Shaping a nanobody against ribosomal protein uL11

A histidine, with a ring that can both pack against other side chains and form hydrogen bonds, sits on a helix of large ribosomal subunit protein uL11. This protein is our target, and the binder is a nanobody.

The target sequence is: MAKKIMGYIKLQIEAGKATPAPPVGPALGQRGVNIMEFTKAFNEKTKDKMGFKVPVVITVFTDKSFTFVVKQPPASALLMHAAGLKGGSSNPLKNKVAKLTQAQLMEIVNRKIEDLNTDDKEAAAKTIAGSARSIGIEIVD

The starting nanobody is: QLQLVESGGGLVQAGGSMRLSCAASRNIDYYTVGWHRQAPGKQRELVAKIFLGIPDYADSVKGRFTISRDNTKNTVYLQMNSLKVEDTAVYYCAALGAKEEEPYWGQGTQVTVSS

Predicted complex (target, then binder):
Amino acid sequence: MAKKIMGYIKLQIEAGKATPAPPVGPALGQRGVNIMEFTKAFNEKTKDKMGFKVPVVITVFTDKSFTFVVKQPPASALLMHAAGLKGGSSNPLKNKVAKLTQAQLMEIVNRKIEDLNTDDKEAAAKTIAGSARSIGIEIVD
Amino acid sequence: QLQLVESGGGLVQAGGSMRLSCAASRNIDYYTVGWHRQAPGKQRELVAKIFLGIPDYADSVKGRFTISRDNTKNTVYLQMNSLKVEDTAVYYCAALGAKEEEPYWGQGTQVTVSS
């Protein structure tokens, strides 16, 4: 017995910080989705991604139930977090890597490819490599 | 709310190898996870860290230690090769979320390298 899909809601929400305030509340309320149920589930599911803004696709069914899929953070945000710092904070876990191997770059590419409207890993890799170089990351090997 | 449990420490002869494990109580895929060590009378120092499979190492351990993670087990490993007496310390696992100022810490595991 498959539920019928009424529609999709696409949002970008800071991980762990969904609230009933706009844009989340109005978007869900217009479709009859339980706003507090969503925000609690989203925040729990995205705790490990706090510090990143993540895309979410919410599937709404005709009975007003919903499911949702959290997509990967933007590649630029992942790259900026991974980049090395020329001056460090006092917390050495916040010091960033300034160099990536080609293989390590491909790890970010592979996480992002699921979000892209293409199967072309070579094109995605070129885009993400360009983003890496623009923020000061050296690609080595 | 996040618990980290280290294991794998013990006594090893100089030149030997040892693998440490840090098991997390929940998903930490987007955390920066690191190994720190503290020798008696010294300050705790970062040894290695990993974010999304991208490692970084202290100069004193480059080429000897390898950090890795198994996301299916929420576990981070530190493979320590060519151990030296100066590697003797309590090793702590730490995990830091992207917006957090303070990491979560484990209780530590003792590594003792005998000459």

Every structure and every effect on binding described here is computed, with outcomes judged by an interface score instead of an experiment. Residues are numbered sequentially along each chain, not by an antibody scheme. Each mutant is made from the best design so far, the incumbent, and compared with it.

The starting nanobody cannot be placed reliably on the target, so its residues have no contacts we can trust. What does I28E/K49H/K99L do, with one substitution in each binding loop, or CDR? The mutant is inferior by the score, and its placement is also uncertain.

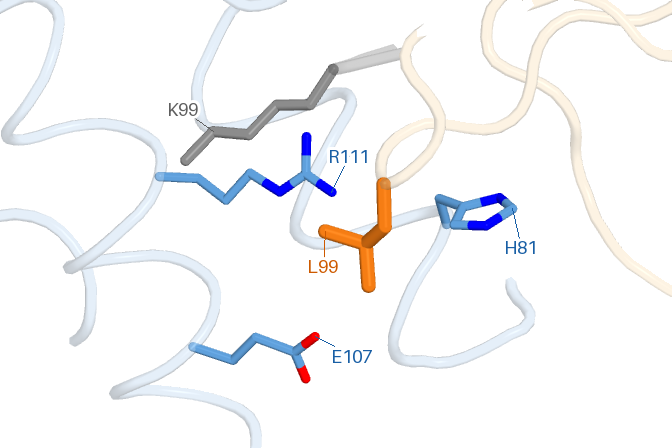
K99L near target H81, E107 and R111, with the old binder laid onto the new pose, the old side chain gray, the new one orange and target residues blue. Each close-up shows one of several predicted models, with close polar atoms joined by dashes; the discussion ignores those that don't recur across predictions.

Does it matter if E101D shortens an acidic side chain in CDR3? By the score it is slightly inferior, with no dependable pose to say why.

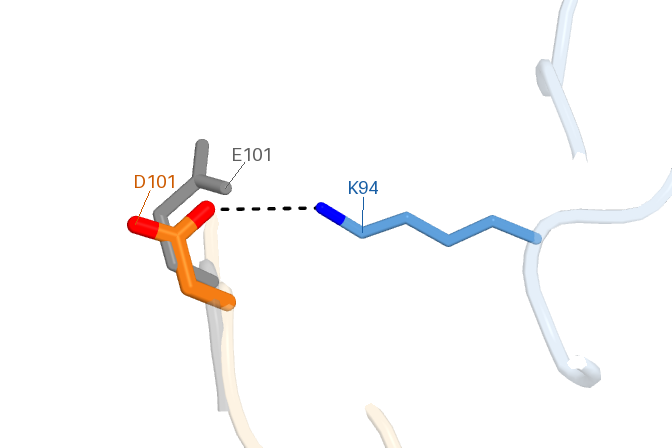
E101D beside target K94.

What about Y30D/I54Y/A94F, which takes an aromatic ring from CDR1 and adds one each to CDR2 and CDR3? This combination proves inferior, and the binder still has no settled position.

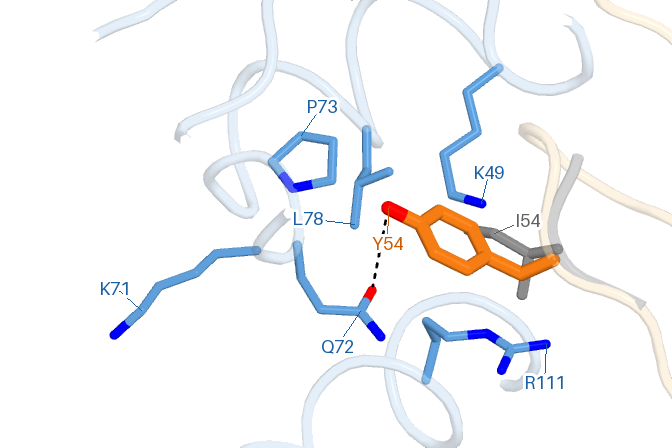
I54Y near target Q72, P73 and L78, with the old binder laid onto the new pose.

Suppose Y30Q/F51A/K99W removes rings from CDR1 and CDR2 while placing a large one in CDR3? The score is about level. With neither design reliably docked, this says little about whether those rings are useful.

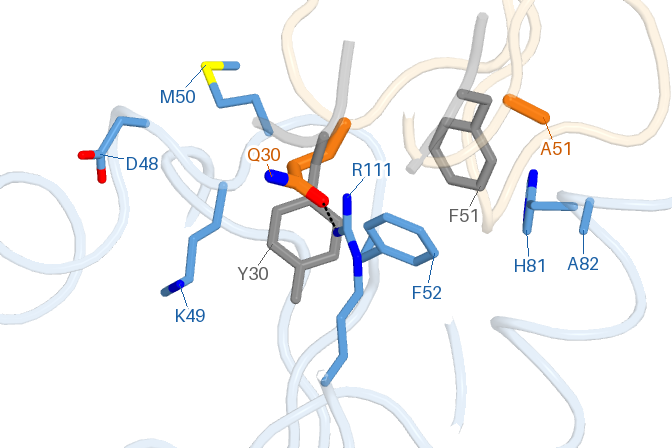
Y30Q and F51A with target residues including F52, H81 and R111.

How does K49Y fare, trading a positive charge in CDR2 for a tyrosine? It is inferior to the starting design, and no clear interface emerges.

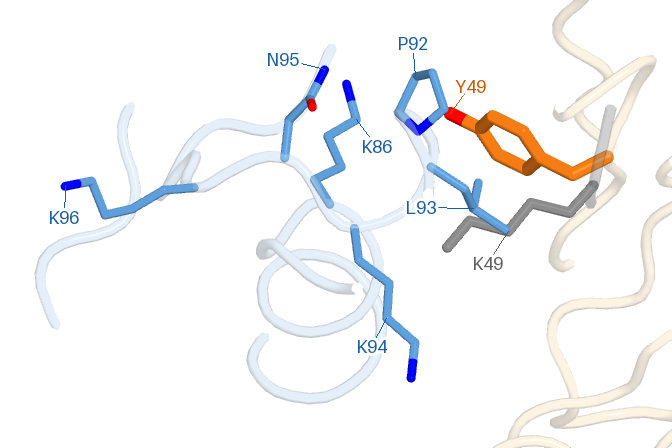
K49Y near target K86, L93 and K94.

What happens when D29R reverses a charge in CDR1? The score marks it inferior, though the pose is too doubtful to blame any particular repulsion.

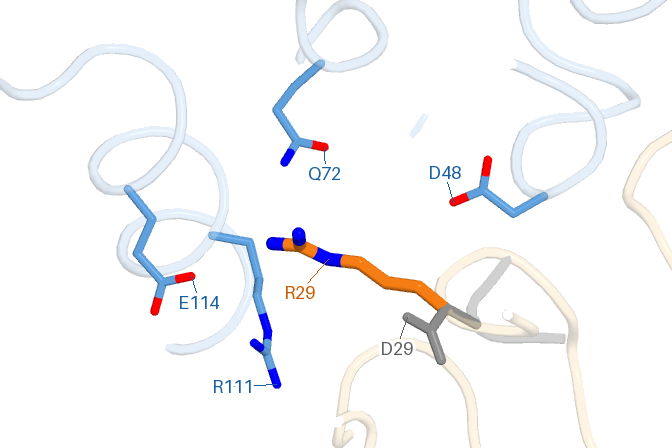
D29R with target D48, Q72, R111 and E114.

And an arginine one position along, Y30R? This mutant is also inferior by the score. Losing the tyrosine or gaining the charge could be responsible, and there are no reliable contacts to decide between them.

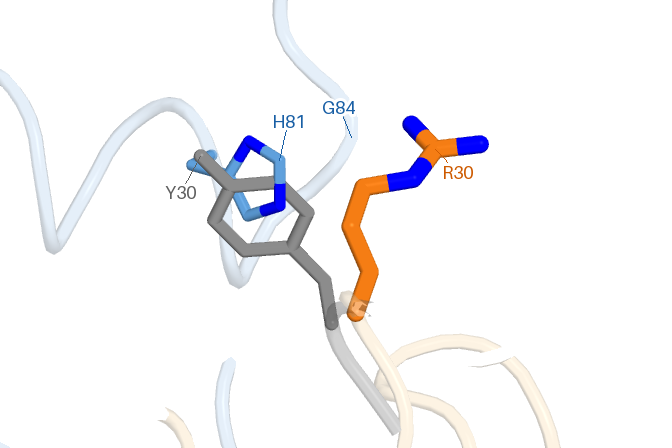
Y30R near target H81 and G84, with the old binder laid onto the new pose.

What comes of L52R/A95W/P103V, which adds charge to CDR2 and gives CDR3 more bulk and one less proline? The result is inferior and its docking unresolved, so the starting design remains the incumbent.

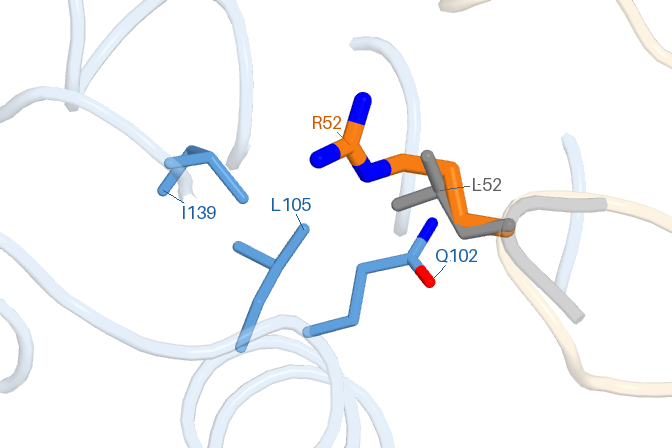
L52R near target Q102, L105 and I139, with the old binder laid onto the new pose.

What if G53S gives a CDR2 glycine a small polar side chain? The mutant is superior by the score and becomes the incumbent. A credible pose now appears, with binder S53 resting against E107 on a target helix. Serine may help through that contact or by restricting the loop's flexibility.

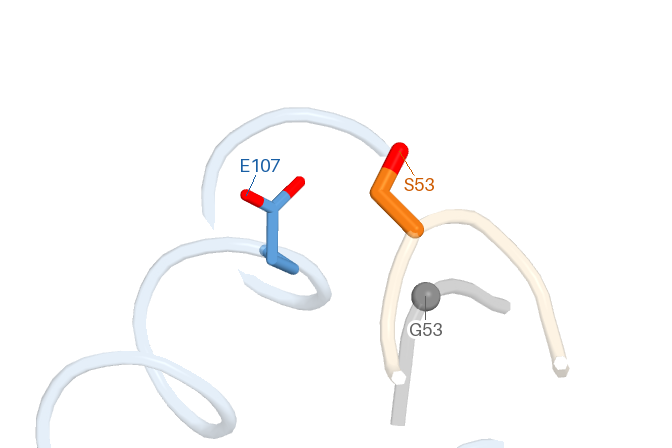
G53S beside target E107.

In this pose, binder Y30 lies against target K49, F52, P73 and L78 and hydrogen-bonds to Q72. How does Y30N compare? It is inferior by the score, and the placement becomes uncertain again. Asparagine can form hydrogen bonds, but it probably cannot fill the largely nonpolar space that the ring occupies.

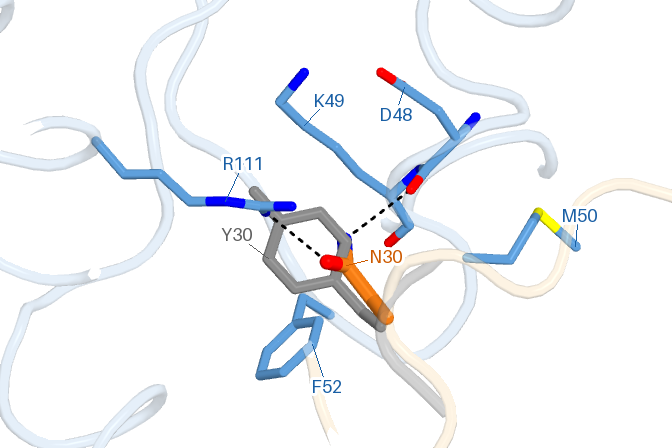
Y30N near target K49, F52 and R111, with the old binder laid onto the new pose.

Binder K99, in CDR3, touches G51 in a target loop. What does K99N change? By the score, very little, and it is not kept. N99 retains that contact and hydrogen-bonds to target E14. Elsewhere, binder Y30 gains a backbone hydrogen bond with target D48 while binder S53 loses its packing against target E107, so gains and losses may cancel.

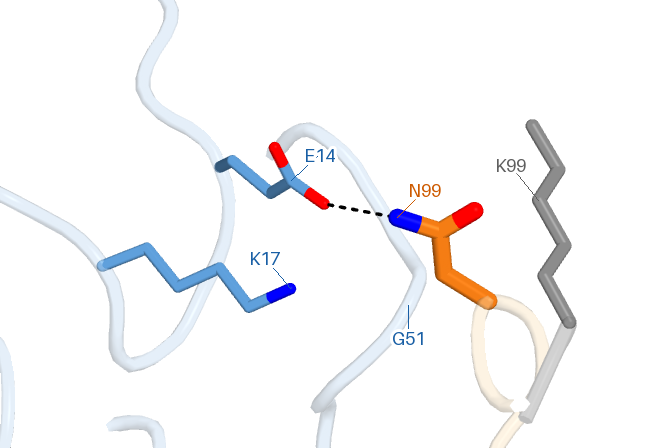
K99N with target E14, K17 and G51.

What if K99V replaces that same lysine beside target G51? This mutant is far superior by the score and takes over as incumbent. V99 nestles against target E14, G51 and F52, and its backbone hydrogen-bonds to that of G51. Binder R26 and Y31 also shift onto target M50. Valine branches at its beta carbon and favors an extended backbone, which plausibly helps CDR3 pair with the target loop.

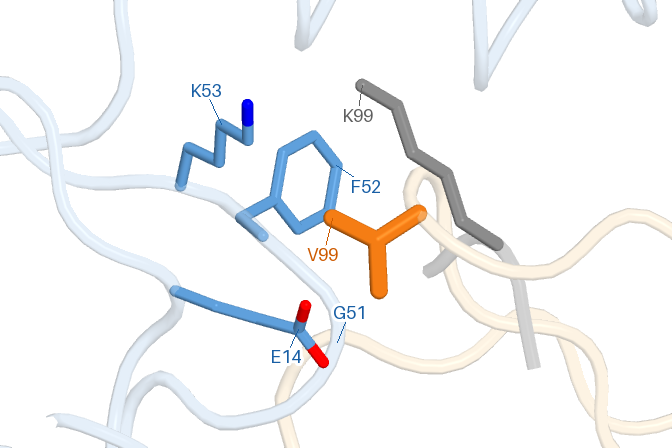
K99V with target E14, G51, F52 and K53.

How does V99T do, putting a hydroxyl among those contacts with target E14, G51 and F52? The two designs score about alike, and valine stays. Threonine preserves the packing and backbone pairing, reaches target K53, and adds hydrogen bonds to E14 and the G51 backbone. Their shared branched shape seems to count for more than polarity.

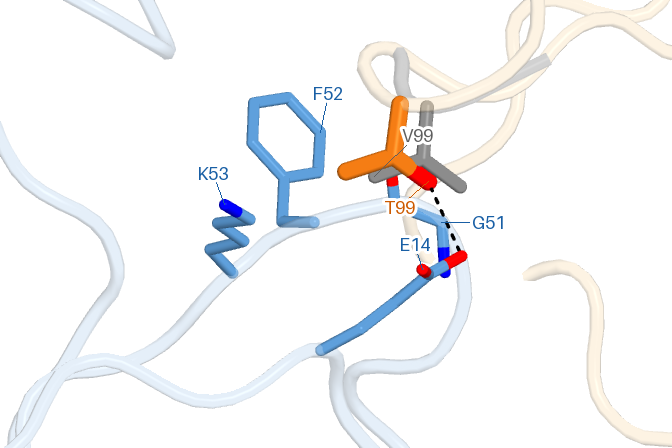
V99T with target E14, G51, F52 and K53.

Binder S53 now hydrogen-bonds to target E107. What follows from reverting it with S53G? The score is essentially unchanged, although glycine makes no lasting contact. Perhaps the serine matters less once V99 helps hold the pose. The incumbent keeps S53.

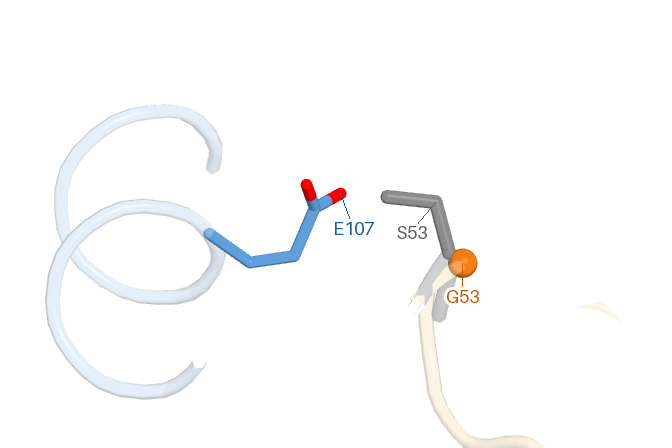
S53G beside target E107.

In CDR3, binder L96 leans on target H81 and hydrogen-bonds to it through the backbone. What is the effect of L96H? It roughly ties with the incumbent and is not adopted. The backbone bond survives and the packing on H81 goes, perhaps offset by new contacts elsewhere, including a hydrogen bond from the backbone of binder E101 to target K86.

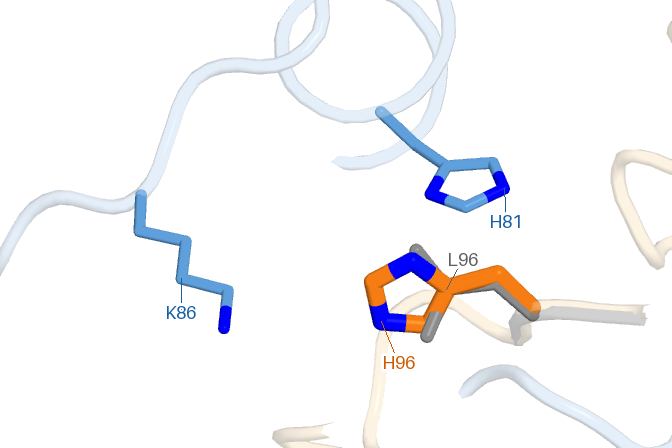
L96H with target H81 and K86.

And if L96F replaces that leucine against target H81 with a larger, nonpolar ring? By the score this is inferior. F96 keeps both interactions with H81 and also touches target K86, so the contacts do not explain the decline.

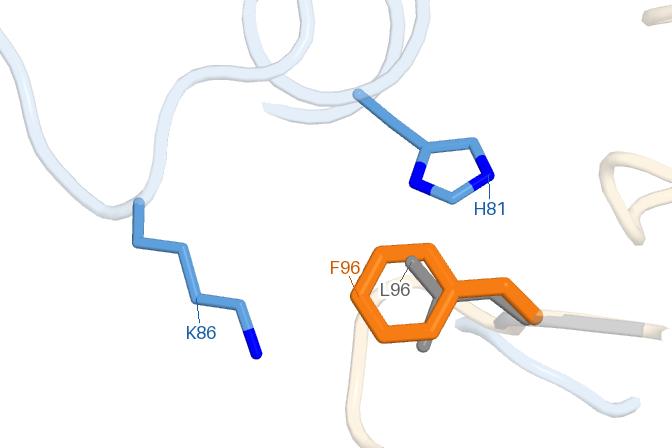
L96F with target H81 and K86.

Binder S53 bonds to target E107, binder D56 has no steady partner, and binder V99 meets target E14, G51 and F52. Where does S53G/D56I/V99G land? It is far inferior by the score. The pose shifts, the backbone pairing at position 99 disappears, and all three new residues merely graze the target. Since S53G alone makes little difference, losing valine is a likely cause, though this mutant does not isolate it.

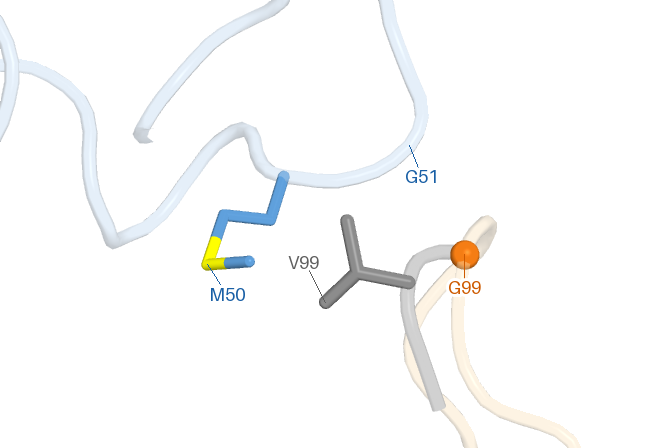
V99G near target M50 and G51, with the old binder laid onto the new pose.

Binder D29 only brushes target D48, binder I54 sits against target A103 and Q104, and binder D56 remains without a partner. What does D29E/I54T/D56I bring? It is slightly superior by the score and becomes the incumbent. E29 forms a salt bridge with target R111, T54 stays against target Q104 and hydrogen-bonds to E107, and I56 makes no persistent contact. Glutamate's longer reach and threonine's hydroxyl plausibly suit this charged helix, but no single substitution can take the credit.

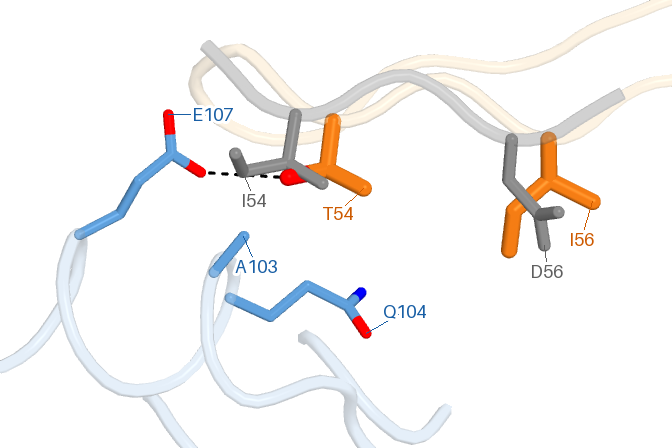
I54T and D56I with target A103, Q104 and E107.

The best design overall carries D29E/G53S/I54T/D56I/K99V. It is far superior to the start by the score, and its interface is predicted with confidence.

Its sequence is: QLQLVESGGGLVQAGGSMRLSCAASRNIEYYTVGWHRQAPGKQRELVAKIFLSTPIYADSVKGRFTISRDNTKNTVYLQMNSLKVEDTAVYYCAALGAVEEEPYWGQGTQVTVSS

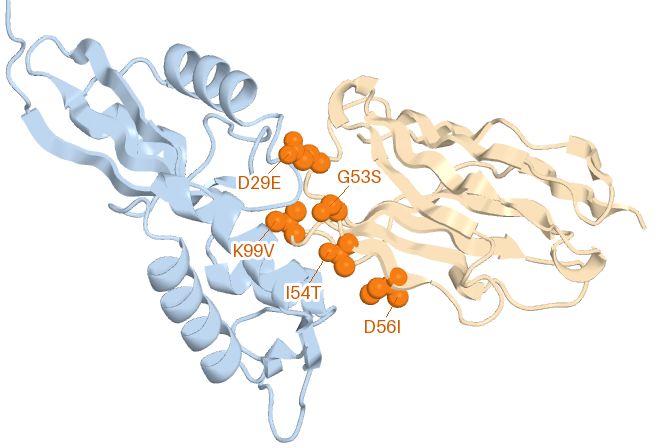
The whole final complex, with the target pale blue, the binder pale orange and side chains that differ from the start as orange spheres.

What, then, does uL11 want from a binder? The predictions most clearly favor a small beta-branched residue, valine or threonine, at binder position 99, where it joins binder A98 in pairing with the backbone of target G51. They also favor tyrosine at binder position 30, its ring against target F52, P73 and L78, with hydrogen bonds to target Q72 and R111. The target's histidine, H81, is met by binder T32, F51, L96 and A98, and either leucine or histidine serves at position 96.

Along the target helix bearing E107 and R111, the predictions lean toward glutamate at binder position 29 and small hydroxyl side chains at 53 and 54, next to the packing of binder L52. That preference is weaker, since E29 and T54 arrive together with I56 for a slight gain, and S53 is dispensable once V99 is present. For predicted binding, the choices to avoid are asparagine or arginine at binder position 30, arginine at 29, tyrosine at 49, phenylalanine at 96 and probably glycine at 99.